# Side-chain requirements for a minibinder against a Nocardia DUF4254 protein

The binding site on the DUF4254 domain-containing protein from Nocardia poses a mixed chemical problem. Its helices present aromatic and aliphatic side chains beside charged ones, and an adjoining loop exposes polar backbone. A binder must cover the nonpolar surface while compensating any polar groups that it removes from water.

Target sequence: MIAPDHVRSVLPSKDELLAALRGHYLQGPLCVQAYGLSELHRLRRVEPTRAAEIDCFRSELVAEIDDWVGSQVAPGARGWPESLGAMFDRMAAASDHAFNLLMTIDPGSPRMHAAWTRLAELEIAYGELVAAVQDGRSRLPG

Starting minibinder, 66 residues: MSKEEERFEERLRLLAATVKDPEEQRLAIWAMFGFFPSKEELIEFMEPIRKGWGITKEELEEIIDS

The two are predicted to dock like this:
């Protein structure tokens, strides 16, 4: 069912991914893995003595995402990021960081704004990746 | 709605009140979508915020759908 020309059925949209990172949407592709990464970043923050173990679990989820994408999409040299799982991991970290700061520091502070902006920038970059792949025209080299 | 959820929404409103640049407002809307289960809930949450920003409900919906 998941064909290479239906990238939307393989990749969550930017909105679905953000919802998945917060556990609000787990039905789309890779959403459970995204939520898992988000939970691991939360655990790393609250249980720092387990950081090495948690980092191993994150690496396994990153590999799982990359394996899934590789099995569903012919990768070629089309400008896929070398690790979509790593991109998901960065977004999960940014989401956890922004949420934690929102709840613990002055919401109007420069630090809070920076964390929020970082999350939005990653969301935009992901959305552009998905759109470029779906467009087929590619903002890739050539 | 739990007290933690009420606290979260209150703090999100405080953050939104400090965002004055239109591009940053668009970024804020997009990032907020991940914290709500549906578009309808985000729109309802955003009603007082969008009024403070001076954008119409239609403009808000266009940003959310973009």
């Amino acid at each position: 069912m998941i064909a290479p020309d239906h990238v939307r059925s393989v990749l969550p949209s930017k909105d679905e991914l953000l919802a998945a990172l917060r556990g609000h949407y787990l039905q789309g592709p890779l959403c459970v893995q995204a939520y898992g990464l988000s939970e691991l970043h939360r655990l790393r923050r609250v249980e720092p003595t387990r950081a090495a173990e948690i980092d191993c679990f994150r690496s396994e989820l990153v590999a799982e995402i990359d394996d899934w994408v590789g099995s569903q999409v012919a990768p070629g040299a089309r400008g896929w990021p070398e690790s979509l799982g790593a991109m998901f991991d960065r977004m999960a970290a940014a989401s956890d960081h922004a949420f934690n700061l929102l709840m613990t520091i002055d919401p109007g502070s420069p630090r809070m704004h920076a964390a929020w902006t970082r999350l939005a920038e990653l969301e935009i970059a992901y959305g552009e990746l998905v759109a470029a792949v779906q467009d087929g025209r590619s903002r890739l080299p050539g | 709605m739990s007290k933690e959820e009420e606290r979260f929404e209150e703090r999100l409103r405080l953050l939104a009140a400090t965002v004055k640049d239109p591009e940053e407002q668009r970024l804020a809307i997009w990032a907020m979508f991940g914290f709500f289960p549906s578009k309808e809930e985000l729109i309802e949450f955003m009603e007082p915020i969008r009024k403070g920003w001076g954008i119409t409900k239609e403009e808000l919906e266009e940003i959310i759908d973009s």

Each step applies two mutations to the current lead, the best design so far. All structures and outcomes are predictions from a model, and none has been checked by experiment.

## Leu27→Gln/Ala31→Arg

In the binder's second helix, Leu27 rests on target Ala120 and Ile124, while Ala31 meets target Trp116 and Leu119 and hydrogen-bonds through its backbone to Glu123. With both replaced, computed binding goes down. No reliable pose emerges, but larger, polar side chains plausibly suit this mostly nonpolar patch poorly.

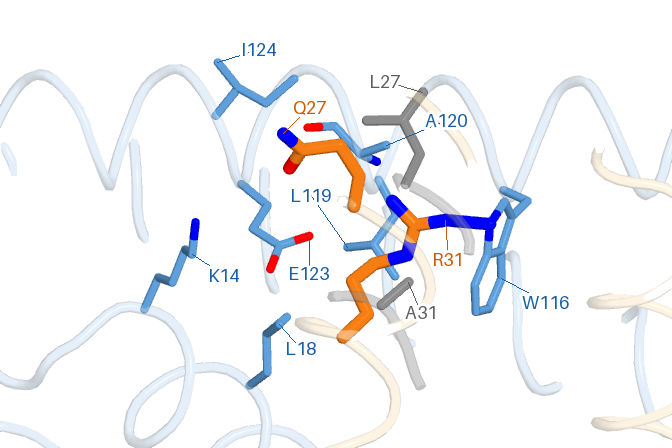
Leu27→Gln/Ala31→Arg near target Trp116, Leu119 and Ile124, with old side chains gray, new ones orange and target residues blue. The close-ups each come from a single predicted structure, whose polar contacts are dashed; only those that persist from model to model count as bonds in the text.

## Arg11→Asn/Phe35→Trp

Arg11, in the binder's first helix, hydrogen-bonds to the backbone of target Leu102 and Ile105 and lies against Leu102, Met103 and Pro107. Phe35, in the second, touches target Arg22, Phe99 and Trp116. The variant is predicted to bind more weakly, and its placement is uncertain. Asparagine may be too short to reach the same backbone groups.

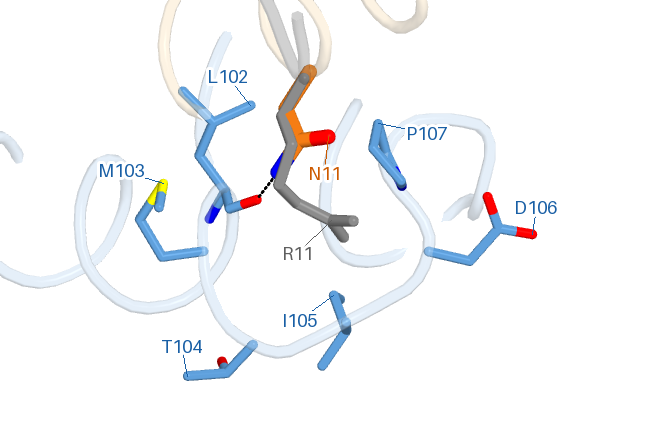
Arg11→Asn beside target Leu102, Ile105 and Pro107.

## Arg11→Met/Phe33→Lys

This step replaces the hydrogen-bonding Arg11 and second-helix Phe33, which touches target Asp15. The modelled interaction gets weaker, with no dependable geometry. Methionine's side chain cannot donate hydrogen bonds, and any attraction between lysine and the aspartate apparently fails to compensate.

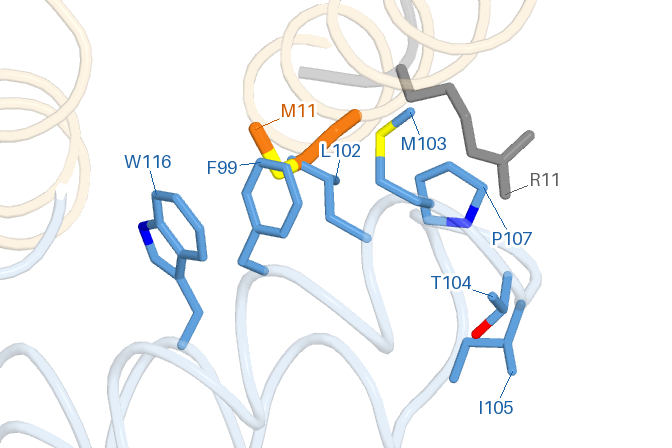
Arg11→Met, overlaid on the earlier pose, near target Leu102 and Met103.

## Arg11→Thr/Ala31→Gly

Arg11 now changes together with Ala31, the neighbour of target Trp116 and Leu119. By the model, this design is less likely to bind. Its contacts are unresolved, although threonine lacks arginine's reach and glycine may loosen the helix.

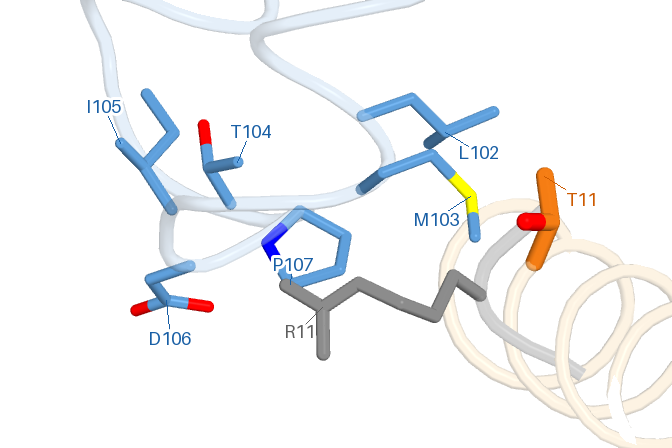
Arg11→Thr, overlaid on the earlier pose, near target Leu102 and Ile105.

## Thr18→Leu/Ala31→Leu

First-helix Thr18 touches target Gly108 and hydrogen-bonds to His113, and Ala31 sits against target Trp116. Leucine at both positions is expected to give a weaker binder. No clear pose results; a lost hydroxyl and crowding at position 31 are both possible causes.

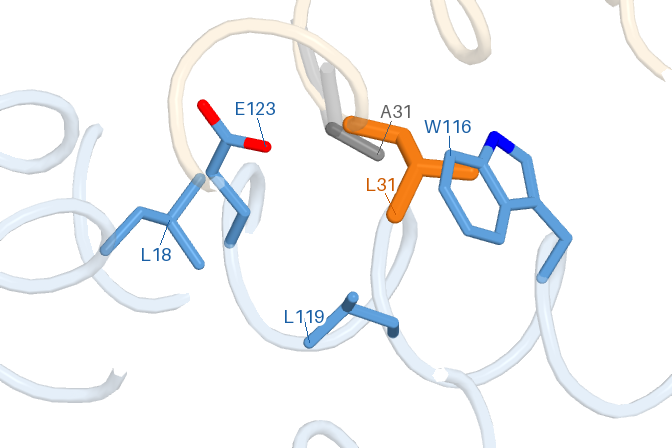
Ala31→Leu, overlaid on the earlier pose, near target Trp116 and Leu119.

## Arg11→Ser/Ala31→Ile

These mutations again alter the contacts with the target backbone and with target Trp116 and Leu119. Computed binding goes down, so the starting design remains the current lead. The variant cannot be placed reliably, but serine is probably too short, and branched isoleucine may fit poorly.

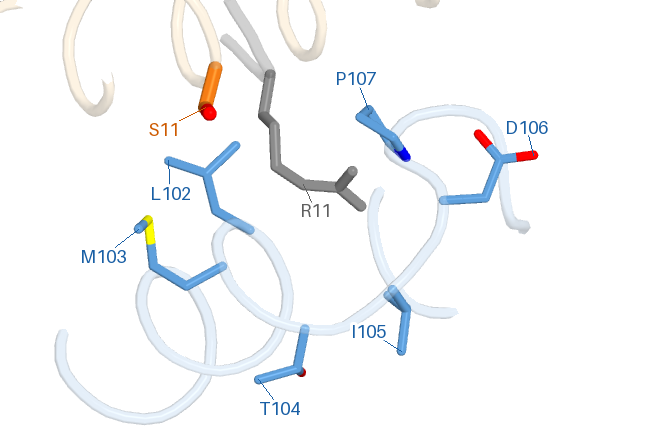
Arg11→Ser beside target Leu102, Ile105 and Pro107.

## Gly34→Val/Phe35→Asn

Second-helix Gly34 only grazes target Leu18, Ala19, Arg22 and His24, whereas Phe35 lies against target Arg22, Phe99 and Trp116. The variant is predicted to bind far more tightly and becomes the current lead.

The binder shifts, with Val34 meeting target His24 and Asn35 finding no steady partner. Binder Leu15 trades target Pro107 for Met112, and Trp30 leaves target Ile124. Valine may add packing and stiffen the helix relative to glycine, but neither mutation is tested alone.

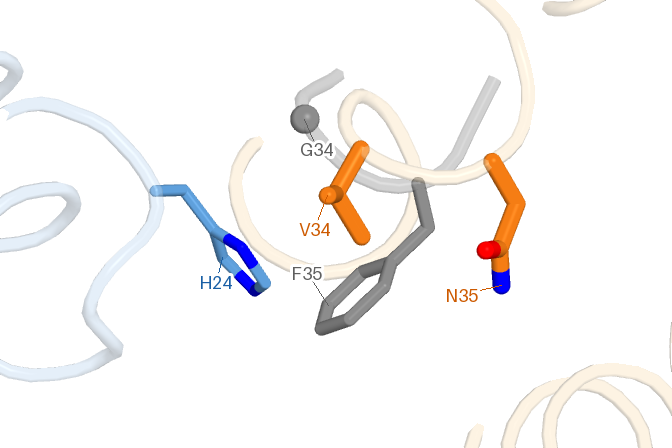
Gly34→Val/Phe35→Asn near target His24, with the old binder overlaid on the new pose.

## Trp30→Lys/Asn35→Phe

In the shifted pose, second-helix Trp30 contacts target Asp15, Leu18 and Ala19, and Asn35 is unengaged. The modelled interaction gets stronger, and both mutations are carried forward with Val34.

The pose moves again. Phe35 settles among target Arg22, Ser95, Phe99, Trp116 and Leu119, and Lys30 touches target Ile124 despite the like charge of target Lys14 nearby. Binder Glu24 gains a hydrogen bond to target His113. Refilling the aromatic pocket is a likely contributor.

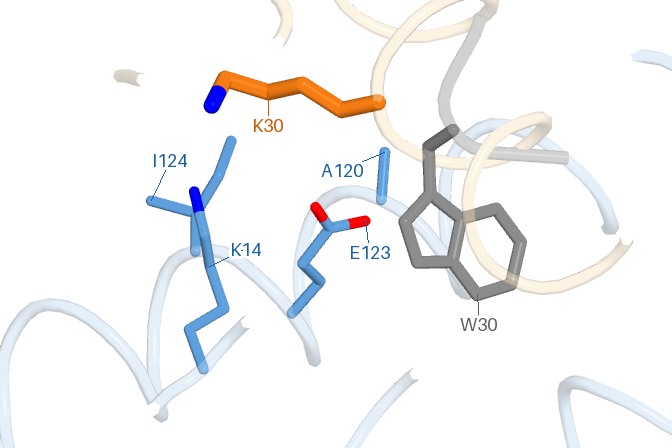
Trp30→Lys near target Lys14 and Ile124, with the old binder overlaid on the new pose.

## Phe35→Trp/Ile64→Leu

Phe35 occupies that pocket, while fourth-helix Ile64 brushes target Lys14. A weaker binder is expected from this pair. Trp35 reaches target Ala98 but loses Ser95 and Leu119, and Leu64 stays peripheral. Binder Glu24 loses its hydrogen bond, although Lys39 gains a salt bridge to target Asp15. The larger ring may seat less well.

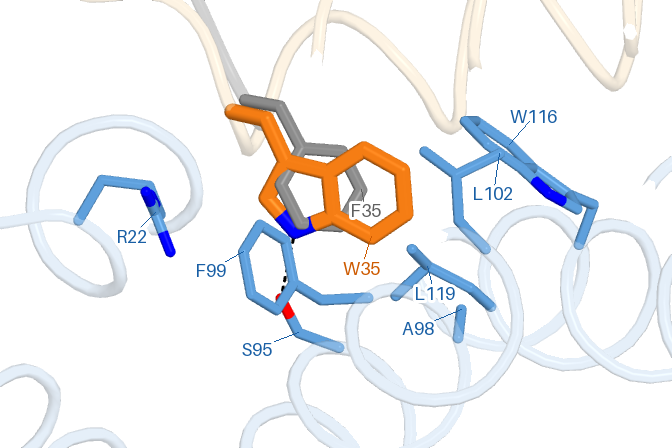
Phe35→Trp among target Arg22, Phe99 and Trp116.

## Arg11→Met/Thr18→Ile

Arg11 bonds to the target backbone, and Thr18 to target His113. On replacing both, computed binding goes down sharply. No trustworthy pose remains, perhaps because neither nonpolar side chain can supply these hydrogen bonds.

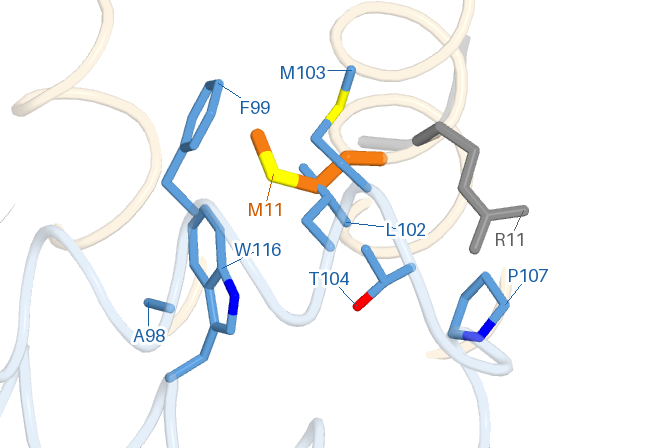
Arg11→Met, overlaid on the earlier pose, near target Leu102 and Pro107.

## Ala31→Leu/Phe35→Asn

Ala31 contacts target Trp116, Leu119 and Ala120, next to the pocket holding Phe35. The variant is far less likely to bind, by the model. Leu31 exchanges target Ala120 for Leu18, and Asn35 hydrogen-bonds to target Arg22 but packs only against Phe99. Asn35 also appears in an earlier favourable pair, so its cost may depend on context, or leucine may bear much of the blame.

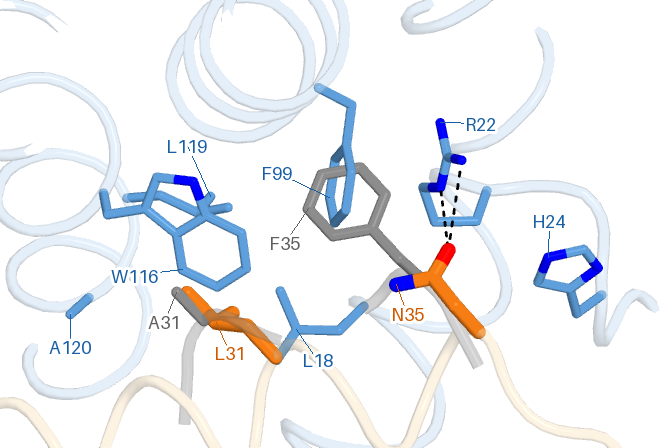
Ala31→Leu/Phe35→Asn near target Arg22, Phe99 and Trp116.

## Leu15→Ile/Ser66→Glu

First-helix Leu15 nestles among target Leu102, Pro107 and Trp116, and terminal Ser66 makes a backbone hydrogen bond to target Lys14. The modelled interaction gets much weaker. These contacts all persist, and Ile15 adds target Met112, so they do not explain the loss. Isoleucine's lower helix propensity could matter, as could binder Asp65 approaching target Asp15.

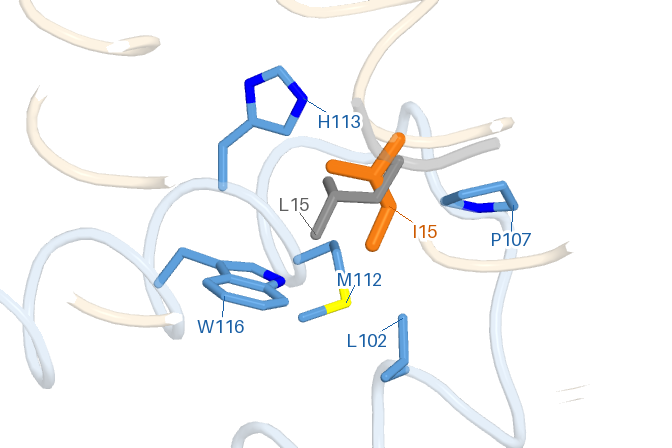
Leu15→Ile among target Leu102, Pro107 and Trp116.

## Arg11→Val/Ile64→Val

Arg11 holds the backbone of target Leu102 and Ile105, whereas Ile64 scarcely reaches target Lys14. The double valine variant is predicted to bind far more weakly and has no settled pose. Arginine's lost hydrogen bonds seem the likelier cause.

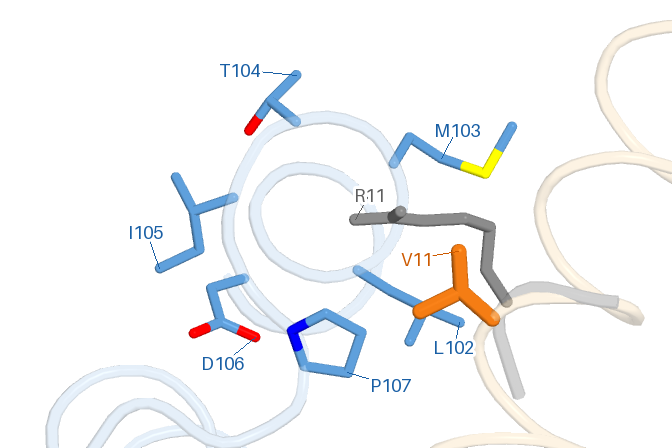
Arg11→Val, overlaid on the earlier pose, near target Leu102 and Ile105.

## Arg11→Val/Pro37→Ser

The same Arg11 mutation accompanies a change at Pro37, a binder loop residue resting on target His24. Computed binding again goes down steeply, leaving the geometry uncertain. The shared mutation points to position 11, though serine may also loosen the loop.

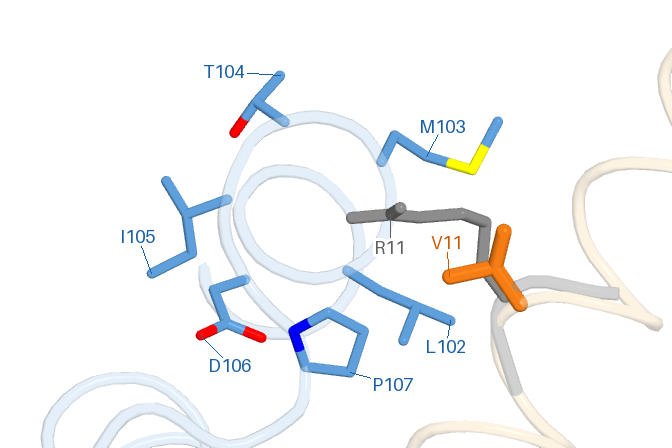
Arg11→Val, overlaid on the earlier pose, near target Met103 and Pro107.

## Leu15→Phe/Phe33→Tyr

Leu15 lies against target Leu102, Pro107 and Trp116, while Phe33 only skims target Asp15 and Leu18. This variant is expected to be a stronger binder and becomes the current lead.

Phe15 keeps leucine's partners and adds target Met112 and His113. Tyr33 packs against target Leu18, and the backbones of Tyr33 and Val34 hydrogen-bond to target Arg22. Broader aromatic coverage and better seating of the second helix may both contribute.

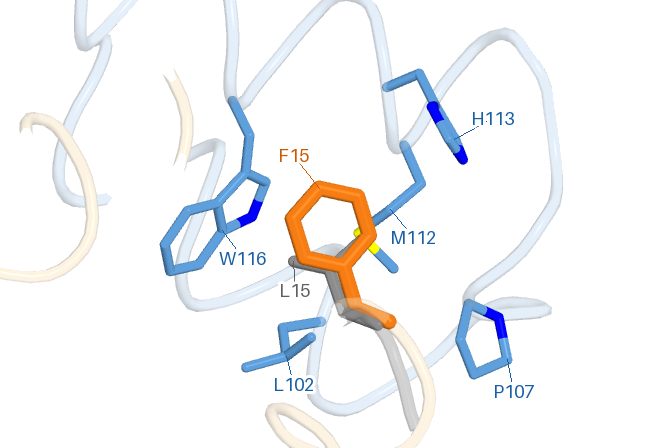
Leu15→Phe among target Pro107, Met112, His113 and Trp116.

## Arg7→Glu/Leu14→Lys

In the first helix, Arg7 touches target Met103 and bonds to its backbone, and Leu14 touches target Pro107. Computed binding is essentially unchanged, and the current lead is retained. Both new side chains keep the packing, although the hydrogen bond disappears. These positions probably lie at the rim, where charges can stay hydrated.

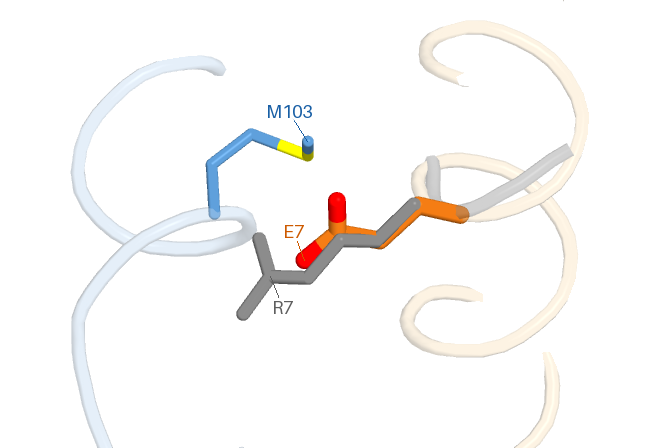
Arg7→Glu beside target Met103.

## Arg11→Ala/Glu24→Tyr

Arg11 bonds to the target backbone, and second-helix Glu24 to target His113. By the model, their replacement makes binding much less likely. No pose is well defined, but alanine cannot reproduce arginine's bonds, and tyrosine may fit poorly beside the histidine.

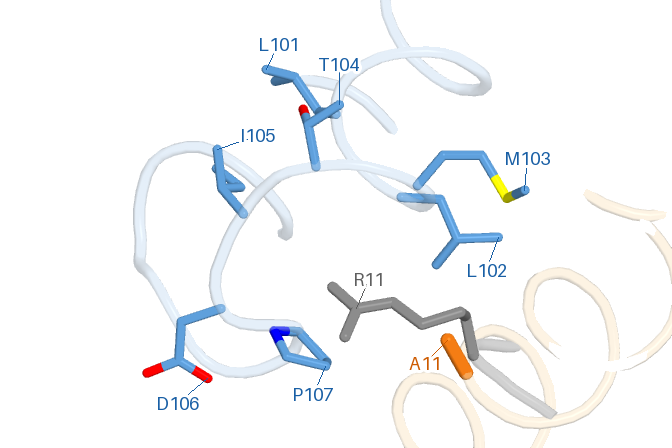
Arg11→Ala, overlaid on the earlier pose, near target Leu102 and Ile105.

## Leu15→Phe/Trp30→Lys/Phe33→Tyr/Gly34→Val

The best design carries these four mutations, with Phe35 restored. It has a confidently modelled interface and is predicted to bind far more tightly than the start.

Final sequence: MSKEEERFEERLRLFAATVKDPEEQRLAIKAMYVFFPSKEELIEFMEPIRKGWGITKEELEEIIDS

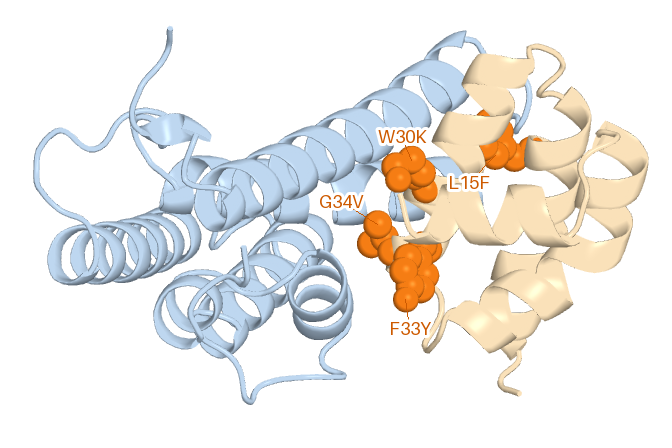
The final complex, with the target pale blue, the binder pale orange and side chains that differ from the start as orange spheres.

The predictions favor a nonpolar core over target Phe99, Leu102, Trp116 and Leu119, supplied by binder Phe8, Leu12, Phe15, Ala31 and Phe35. Around it they favor hydrogen bonds: Arg11 to the target backbone, Thr18 and Glu24 to target His113, and the backbones of Tyr33 and Val34 to target Arg22. Binder positions 7 and 14 appear to tolerate changes of charge.

The changes to avoid are replacing Arg11, making Ala31 larger or smaller, and placing isoleucine at 15 or tryptophan at 35. Because the mutations come in pairs, these preferences are inferences, best supported for a long hydrogen-bond donor at 11 and a small methyl side chain at 31.